# Side-chain changes in a minibinder for ferrous iron transport protein A

The target is ferrous iron transport protein A from Actinomycetes, and the binder is a 90-residue miniprotein.

Target sequence: MRPGDFARGAVMRLRRVTGDRRHRRRLAELGFVPGASLSVLGRGMHGGLVLALGDGRVAVDALTAATLVVEPADE

Starting binder sequence: DPSNDPFIFVERGGVFIVHLGGEKVLETFRNILKDLLQYIDESGERFEIKVQAATEEVKKEAEKIVKEVLAGASEKVLGLVKITVKVVPA

The predicted pose of the binder on its target:
Amino acid sequence: MRPGDFARGAVMRLRRVTGDRRHRRRLAELGFVPGASLSVLGRGMHGGLVLALGDGRVAVDALTAATLVVEPADE
Amino acid sequence: DPSNDPFIFVERGGVFIVHLGGEKVLETFRNILKDLLQYIDESGERFEIKVQAATEEVKKEAEKIVKEVLAGASEKVLGLVKITVKVVPA
């Protein structure tokens, strides 16, 4: 599943980031690590998302969002 | 080339920060900026967006994109966002 598959406010857990090693490392530095909790705060018409991650917010483009493999989280 | 990878807007305390490493990310920047402005409109929250360009050439192109995107923005959104672009070498 991907973050775009979830309703706004639904909590999901990151399983992994796909893509090359540099992409995965950059996302991990921002807190996108296996087990991280995140939720969708907003969806744009161009496929971008605003995500809650940790204590902050991260806006990602559609291609980056597609690299986030997620699963439903037990709240 | 890491200078050409799309960057993510990271927000803390009402400030989104993005680094643009090269010209190849500029269309991605345009699209995510439009989506971010949509989020700002929907939330009604005030935000600052700091765009950090790797080079003067990227800064010029980013400023052009910012002008174009803001030209299409509502008066509400224009009152909620402040966008600055400056060179911050990678």
């Amino acid at each position: 599943m991907r973050p775009g598959d979830f309703a706004r406010g639904a909590v999901m857990r990151l399983r992994r980031v796909t893509g090359d090693r540099r992409h995965r490392r950059r996302l991990a530095e921002l807190g996108f690590v296996p087990g991280a909790s995140l939720s969708v705060l907003g969806r744009g018409m161009h496929g971008g998302l605003v995500l809650a991650l940790g204590d902050g917010r991260v806006a990602v483009d559609a291609l980056t969002a597609a690299t986030l493999v997620v699963e439903p989280a037990d709240e | 080339d890491p200078s050409n990878d799309p960057f993510i807007f990271v927000e803390r305390g009402g400030v989104f920060i993005v680094h643009l490493g090269g010209e190849k990310v500029l269309e991605t920047f345009r699209n995510i900026l439009k989506d971010l402005l949509q989020y700002i409109d929907e939330s009604g929250e005030r935000f600052e967006i700091k765009v950090q360009a790797a080079t003067e050439e990227v800064k010029k192109e980013a400023e052009k994109i910012v002008k174009e995107v803001l030209a299409g923005a509502s008066e509400k959104v224009l009152g909620l966002v402040k966008i600055t672009v400056k060179v911050v070498p990678a």

All structures here are computed, and every effect on binding is a prediction rather than a measurement.

The binder's first strand pairs with a target strand, with backbone hydrogen bonds from F9 to target A59 and from E11 to target R57. Its first helix lays I32 across target A59, V60 and D61, and sets D35 against the glycine-rich turn from target G44 to G48. Binder I8 and V10 rest on L30 in a target helix, while binder E11, Y39, E45 and F47 gather around target R57.

Each mutant is compared with its parent, the best design at that point. Residues belong to the binder unless marked as the target's.

## I32→L

The predicted effect of I32→L is a large improvement in target engagement. Leucine occupies the same helical position and covers the same target residues as isoleucine: A59, V60 and D61. Elsewhere, R12 comes against target G56 and Q38 leaves target G44.

The two side chains are isomers, so the gain probably comes from shape. Leucine branches farther from the backbone, which generally suits a helix and may let it lie more closely on the target strand. This mutant becomes the parent.

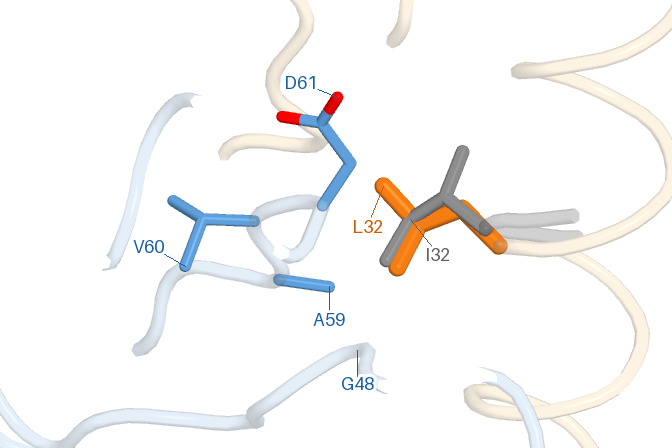
I32→L beside target G48, A59, V60 and D61, with the old side chain in gray, the new one in orange and target residues in blue. Here and below, any dashes link polar atoms that lie close in one sampled model; the description keeps to bonds found in a majority of the models.

## F9→D

With F9→D, the binder is expected to bind less well. Aspartate preserves the strand's backbone hydrogen bond to target A59 but loses the packing that phenylalanine provides there. A short, charged side chain seems a poor partner for alanine's methyl group. The parent keeps F9.

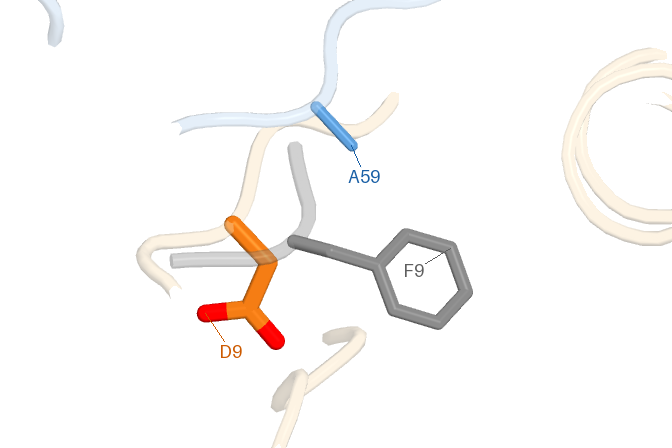
F9→D next to target A59.

## D35→Y

For D35→Y, the model gives severely impaired binding. In the parent, aspartate hydrogen-bonds to the backbone of target M45, H46, G47 and G48, and also to the H46 side chain. The mutant cannot be placed reliably on the target, so its contacts are unknown. A bulky, neutral ring plausibly fails to fit a turn that closes around a small carboxylate. The change is dropped.

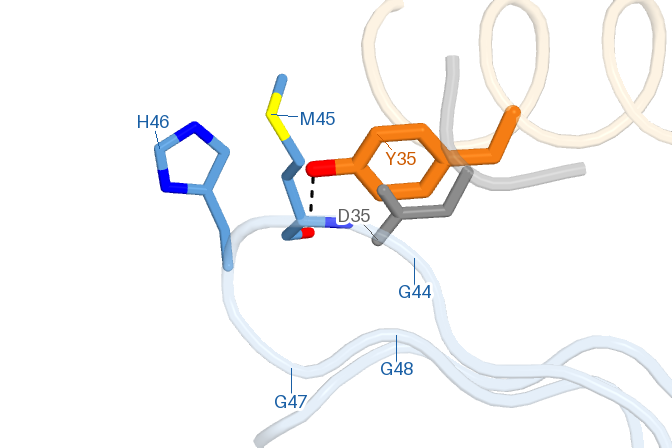
D35→Y at the target turn from G44 to G48.

## P6→V

P6→V leaves predicted engagement comparable to the parent's. In the parent, this loop proline lies against target H23, R26 and L27, whereas valine reaches only target H23. The lost packing apparently contributes little. With no advantage to valine, P6 stays.

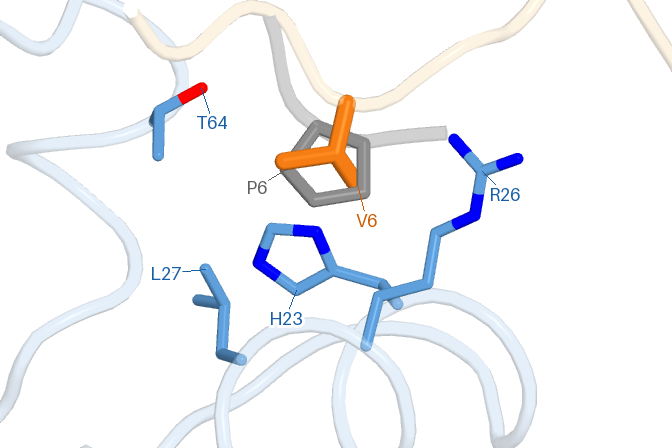
P6→V near target H23, R26, L27 and T64.

## E11→L

If E11→L is made, binding is predicted to weaken. Glutamate on the first strand holds target R57 through backbone pairing, packing and a salt bridge. Leucine makes no lasting contact with the target. Even the backbone pairing disappears, which suggests that the charged side chain helps keep this end of the strand in place. E11 is retained.

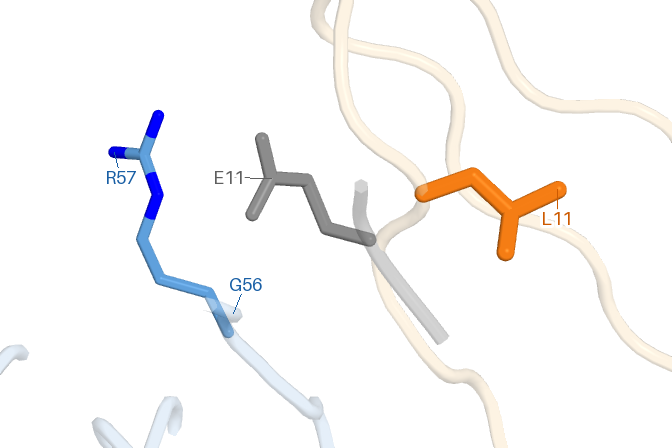
E11→L with target G56 and R57.

## F9→G

Modelling F9→G yields impaired binding. The backbone hydrogen bond to target A59 survives, but glycine has no side chain to cover that residue. F16 and L36 now touch target A59, evidently without making up the loss. Glycine's flexibility may also loosen the strand, and the parent is unchanged.

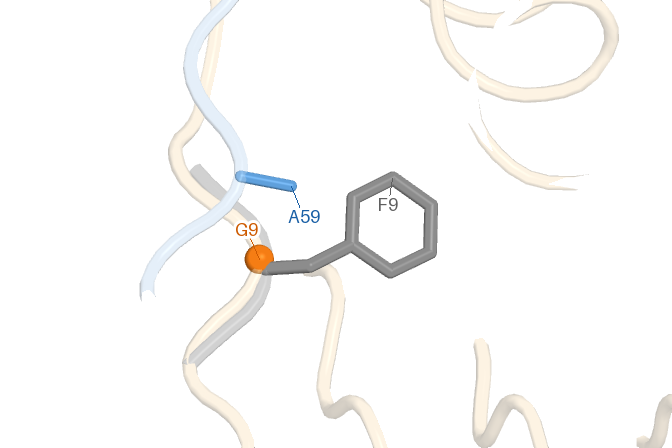
F9→G opposite target A59.

## D35→N

Predicted engagement falls sharply with D35→N. Asparagine touches target G44 and bonds to its backbone, but the hydrogen bonds to target M45 through G48 are gone. K34 also loses contact with target H46.

Asparagine is nearly the size of aspartate, so bulk is an unlikely cause. A carboxylate can accept hydrogen bonds on both oxygens from the backbone NH groups of a turn. The amide removes the charge and replaces one acceptor with a donor, which probably breaks that arrangement. D35 stays.

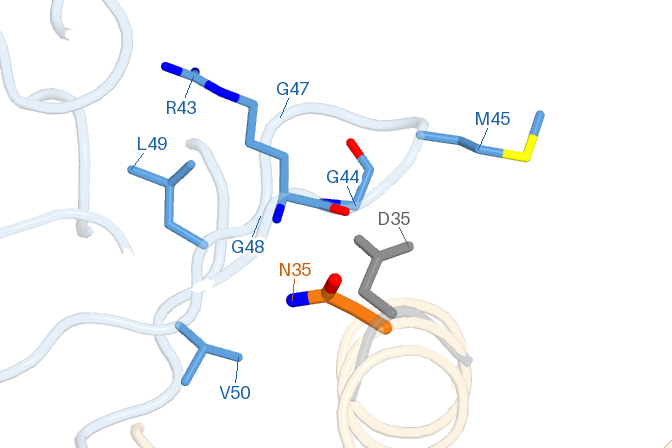
D35→N among target G44, M45, G47, G48 and their neighbors.

## F9→I

A binder carrying F9→I is expected to bind worse than the parent. Isoleucine is hydrophobic and well suited to strands, and it keeps the backbone bond to target A59. It nevertheless fails to pack against that residue, so the reach or flat face of phenylalanine seems to matter beyond hydrophobicity alone. The change is set aside.

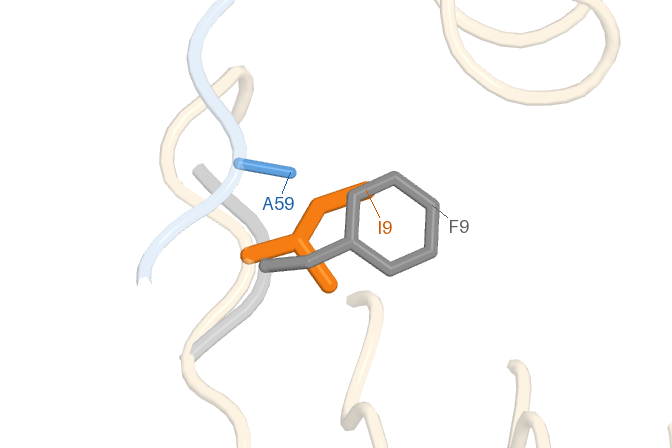
F9→I alongside target A59.

## L32→F

The computed result for L32→F is greatly impaired binding. Phenylalanine still covers target A59, V60 and D61, but the binder's first strand is disturbed. F9 loses both its backbone bond and its packing with target A59 and meets target L30 instead, while I8 leaves that leucine. The larger ring appears to crowd the strand out of position. L32 remains.

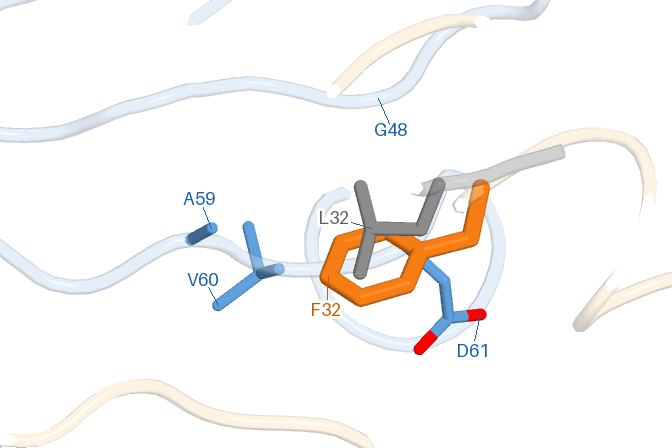
L32→F against target G48, A59, V60 and D61.

## E45→V

E45→V has little effect on predicted engagement. The loop glutamate forms a salt bridge with target R57, and valine has no persistent partner on the target. This bridge may be dispensable because E11 already pairs with the same arginine. The parent keeps E45.

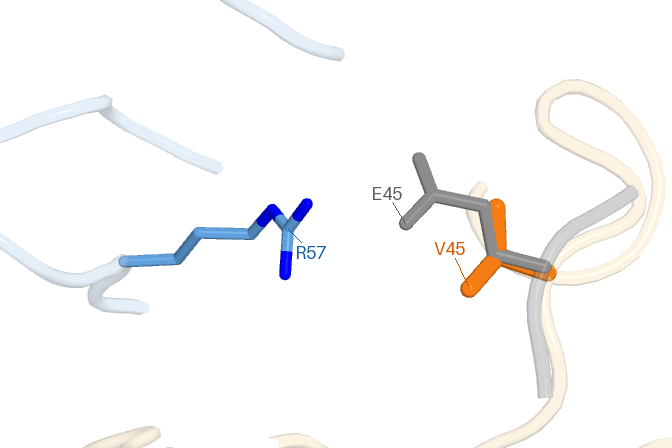
E45→V near target R57.

## D35→T

With D35→T in place, the binder is predicted to bind far worse. Threonine rests against target G44, G48 and L49 but makes none of aspartate's hydrogen bonds. Farther along the helix, Q38 loses its bond to the backbone of target M45. A neutral hydroxyl apparently cannot stand in for the carboxylate, and the change is not kept.

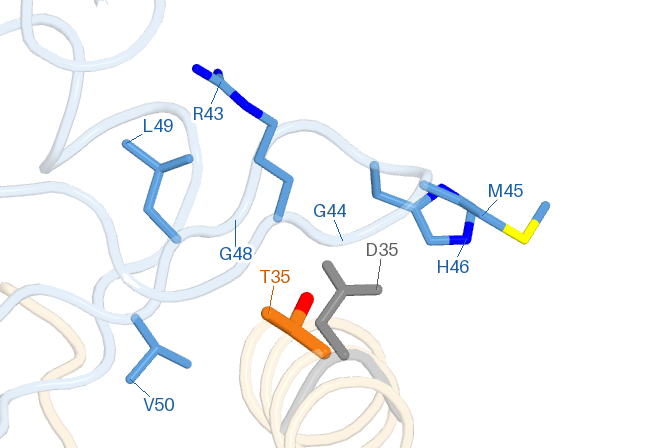
D35→T with the target turn, including G44, H46, G48 and L49.

## Q38→E

The model reports essentially unaltered binding for Q38→E. From the first helix, glutamine hydrogen-bonds to the backbone of target R43 and M45. Glutamate loses the former bond, keeps the latter and adds packing against target M45. The exchange seems roughly even, so Q38 stays.

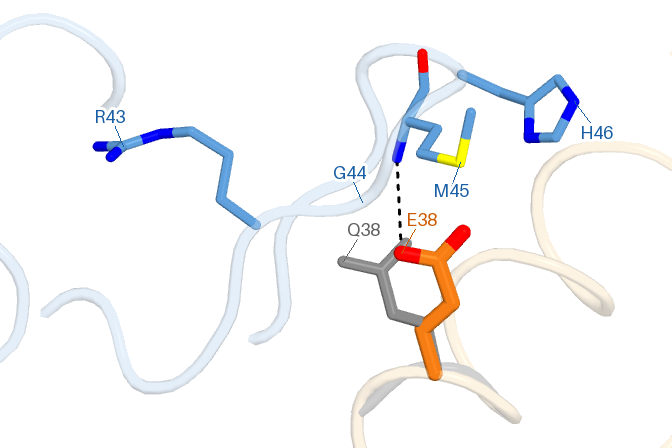
Q38→E beside target R43, G44, M45 and H46.

## F9→T

F9→T reduces predicted engagement relative to the parent. Threonine only grazes target L30 and R57, and neither the backbone bond nor the packing with target A59 remains. Lost packing is what it shares with aspartate, glycine and isoleucine at this position, making that the likeliest common cause. F9 is retained.

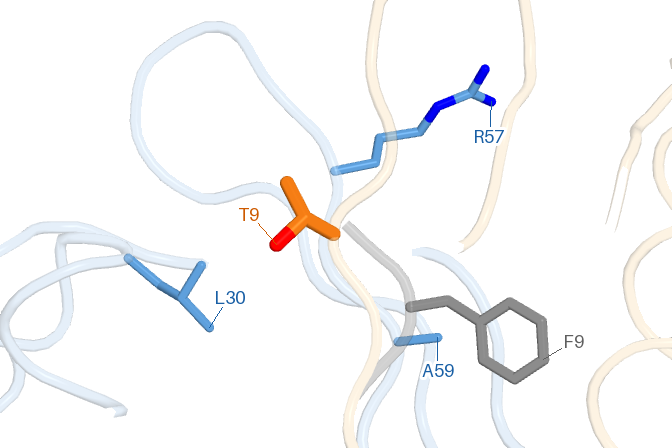
F9→T with target L30, R57 and A59.

## D35→H

If D35→H is made, much weaker binding is expected. Histidine touches a broad patch and bonds to the backbone of target G44 and V50, but gives up the hydrogen bonds to target M45 through G48. The strand pairing also slips, with I8 replacing F9 opposite target A59. The new contacts seem unable to replace a carboxylate seated in the turn, and the parent stands.

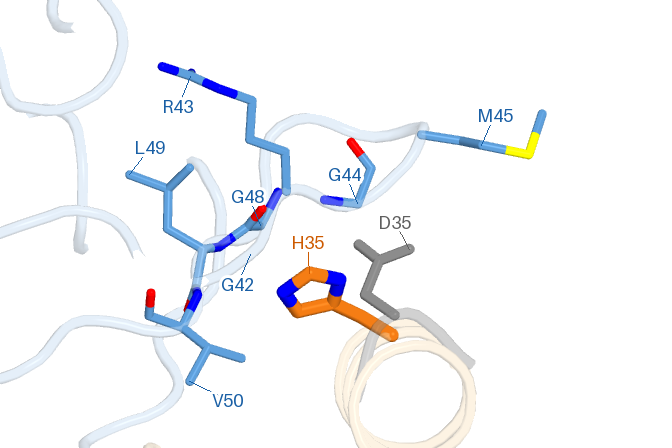
D35→H near target R43, G44, G48, L49 and V50.

## A90→N

Modelling A90→N gives improved binding. Neither residue at the binder's C-terminus makes sustained contact with the target, and the only other difference is that R12 leaves target G56. The contacts do not explain the gain. This mutant, carrying L32 and N90, becomes the parent.

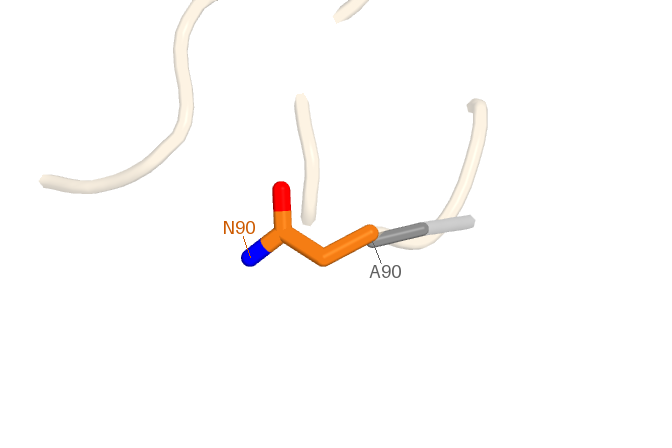
A90→N, with no target residue close enough to be drawn.

## F7→P

Predicted engagement improves with F7→P. This loop position lies at the fringe of the interface: phenylalanine brushes target A59, V60, D61 and T64, and proline is just as loosely associated with target R26, A59 and D61.

The clearer differences involve its neighbors. P6 trades its packing on target H23, R26 and L27 for a backbone hydrogen bond to target R26, while I8 gains packing on target R26 and L27. Proline restricts the backbone and may hold the loop in a shape that presents I8 to the target helix. The change is carried forward.

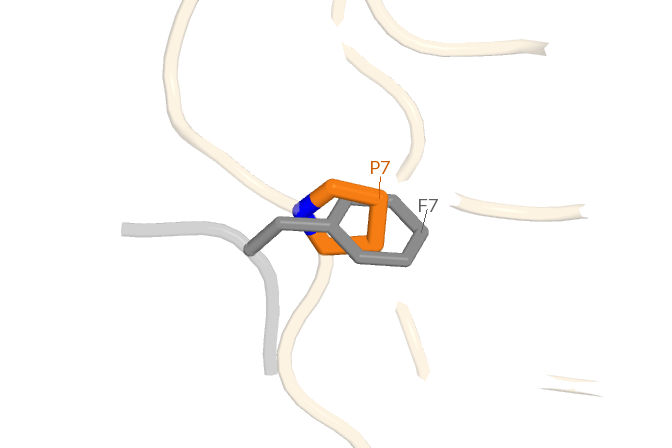
F7→P, with no target residue near enough to appear.

## The design with I32→L, A90→N and F7→P

The best design of the series combines these changes and is predicted to bind far better than the starting design, with a confidently modelled interface.

Final binder sequence: DPSNDPPIFVERGGVFIVHLGGEKVLETFRNLLKDLLQYIDESGERFEIKVQAATEEVKKEAEKIVKEVLAGASEKVLGLVKITVKVVPN

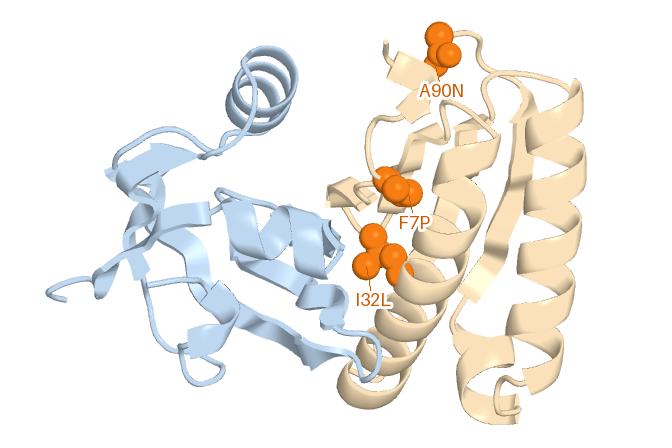
The whole final complex, with the target in pale blue, the binder in pale orange and side chains that differ from the start as orange spheres.

## What this target wants from a binder

The predictions favor a small carboxylate at binder position 35, hydrogen-bonded into the target's G44 to G48 turn. Tyrosine, asparagine, threonine and histidine all carry a large penalty there. At position 32, they favor leucine over target A59 to D61, with isoleucine and the bulkier phenylalanine both far behind.

Along the paired strand, they favor phenylalanine at position 9 to cover target A59 and glutamate at position 11 to hold target R57. Smaller side chains at 9 and leucine at 11 are best avoided, as is bulk on the helix that displaces the strand.

The periphery is more tolerant, with little predicted effect from the changes tried at positions 6, 38 and 45. Proline at 7 is favored, perhaps for shaping its loop, and so is asparagine at 90, for reasons the contacts do not reveal.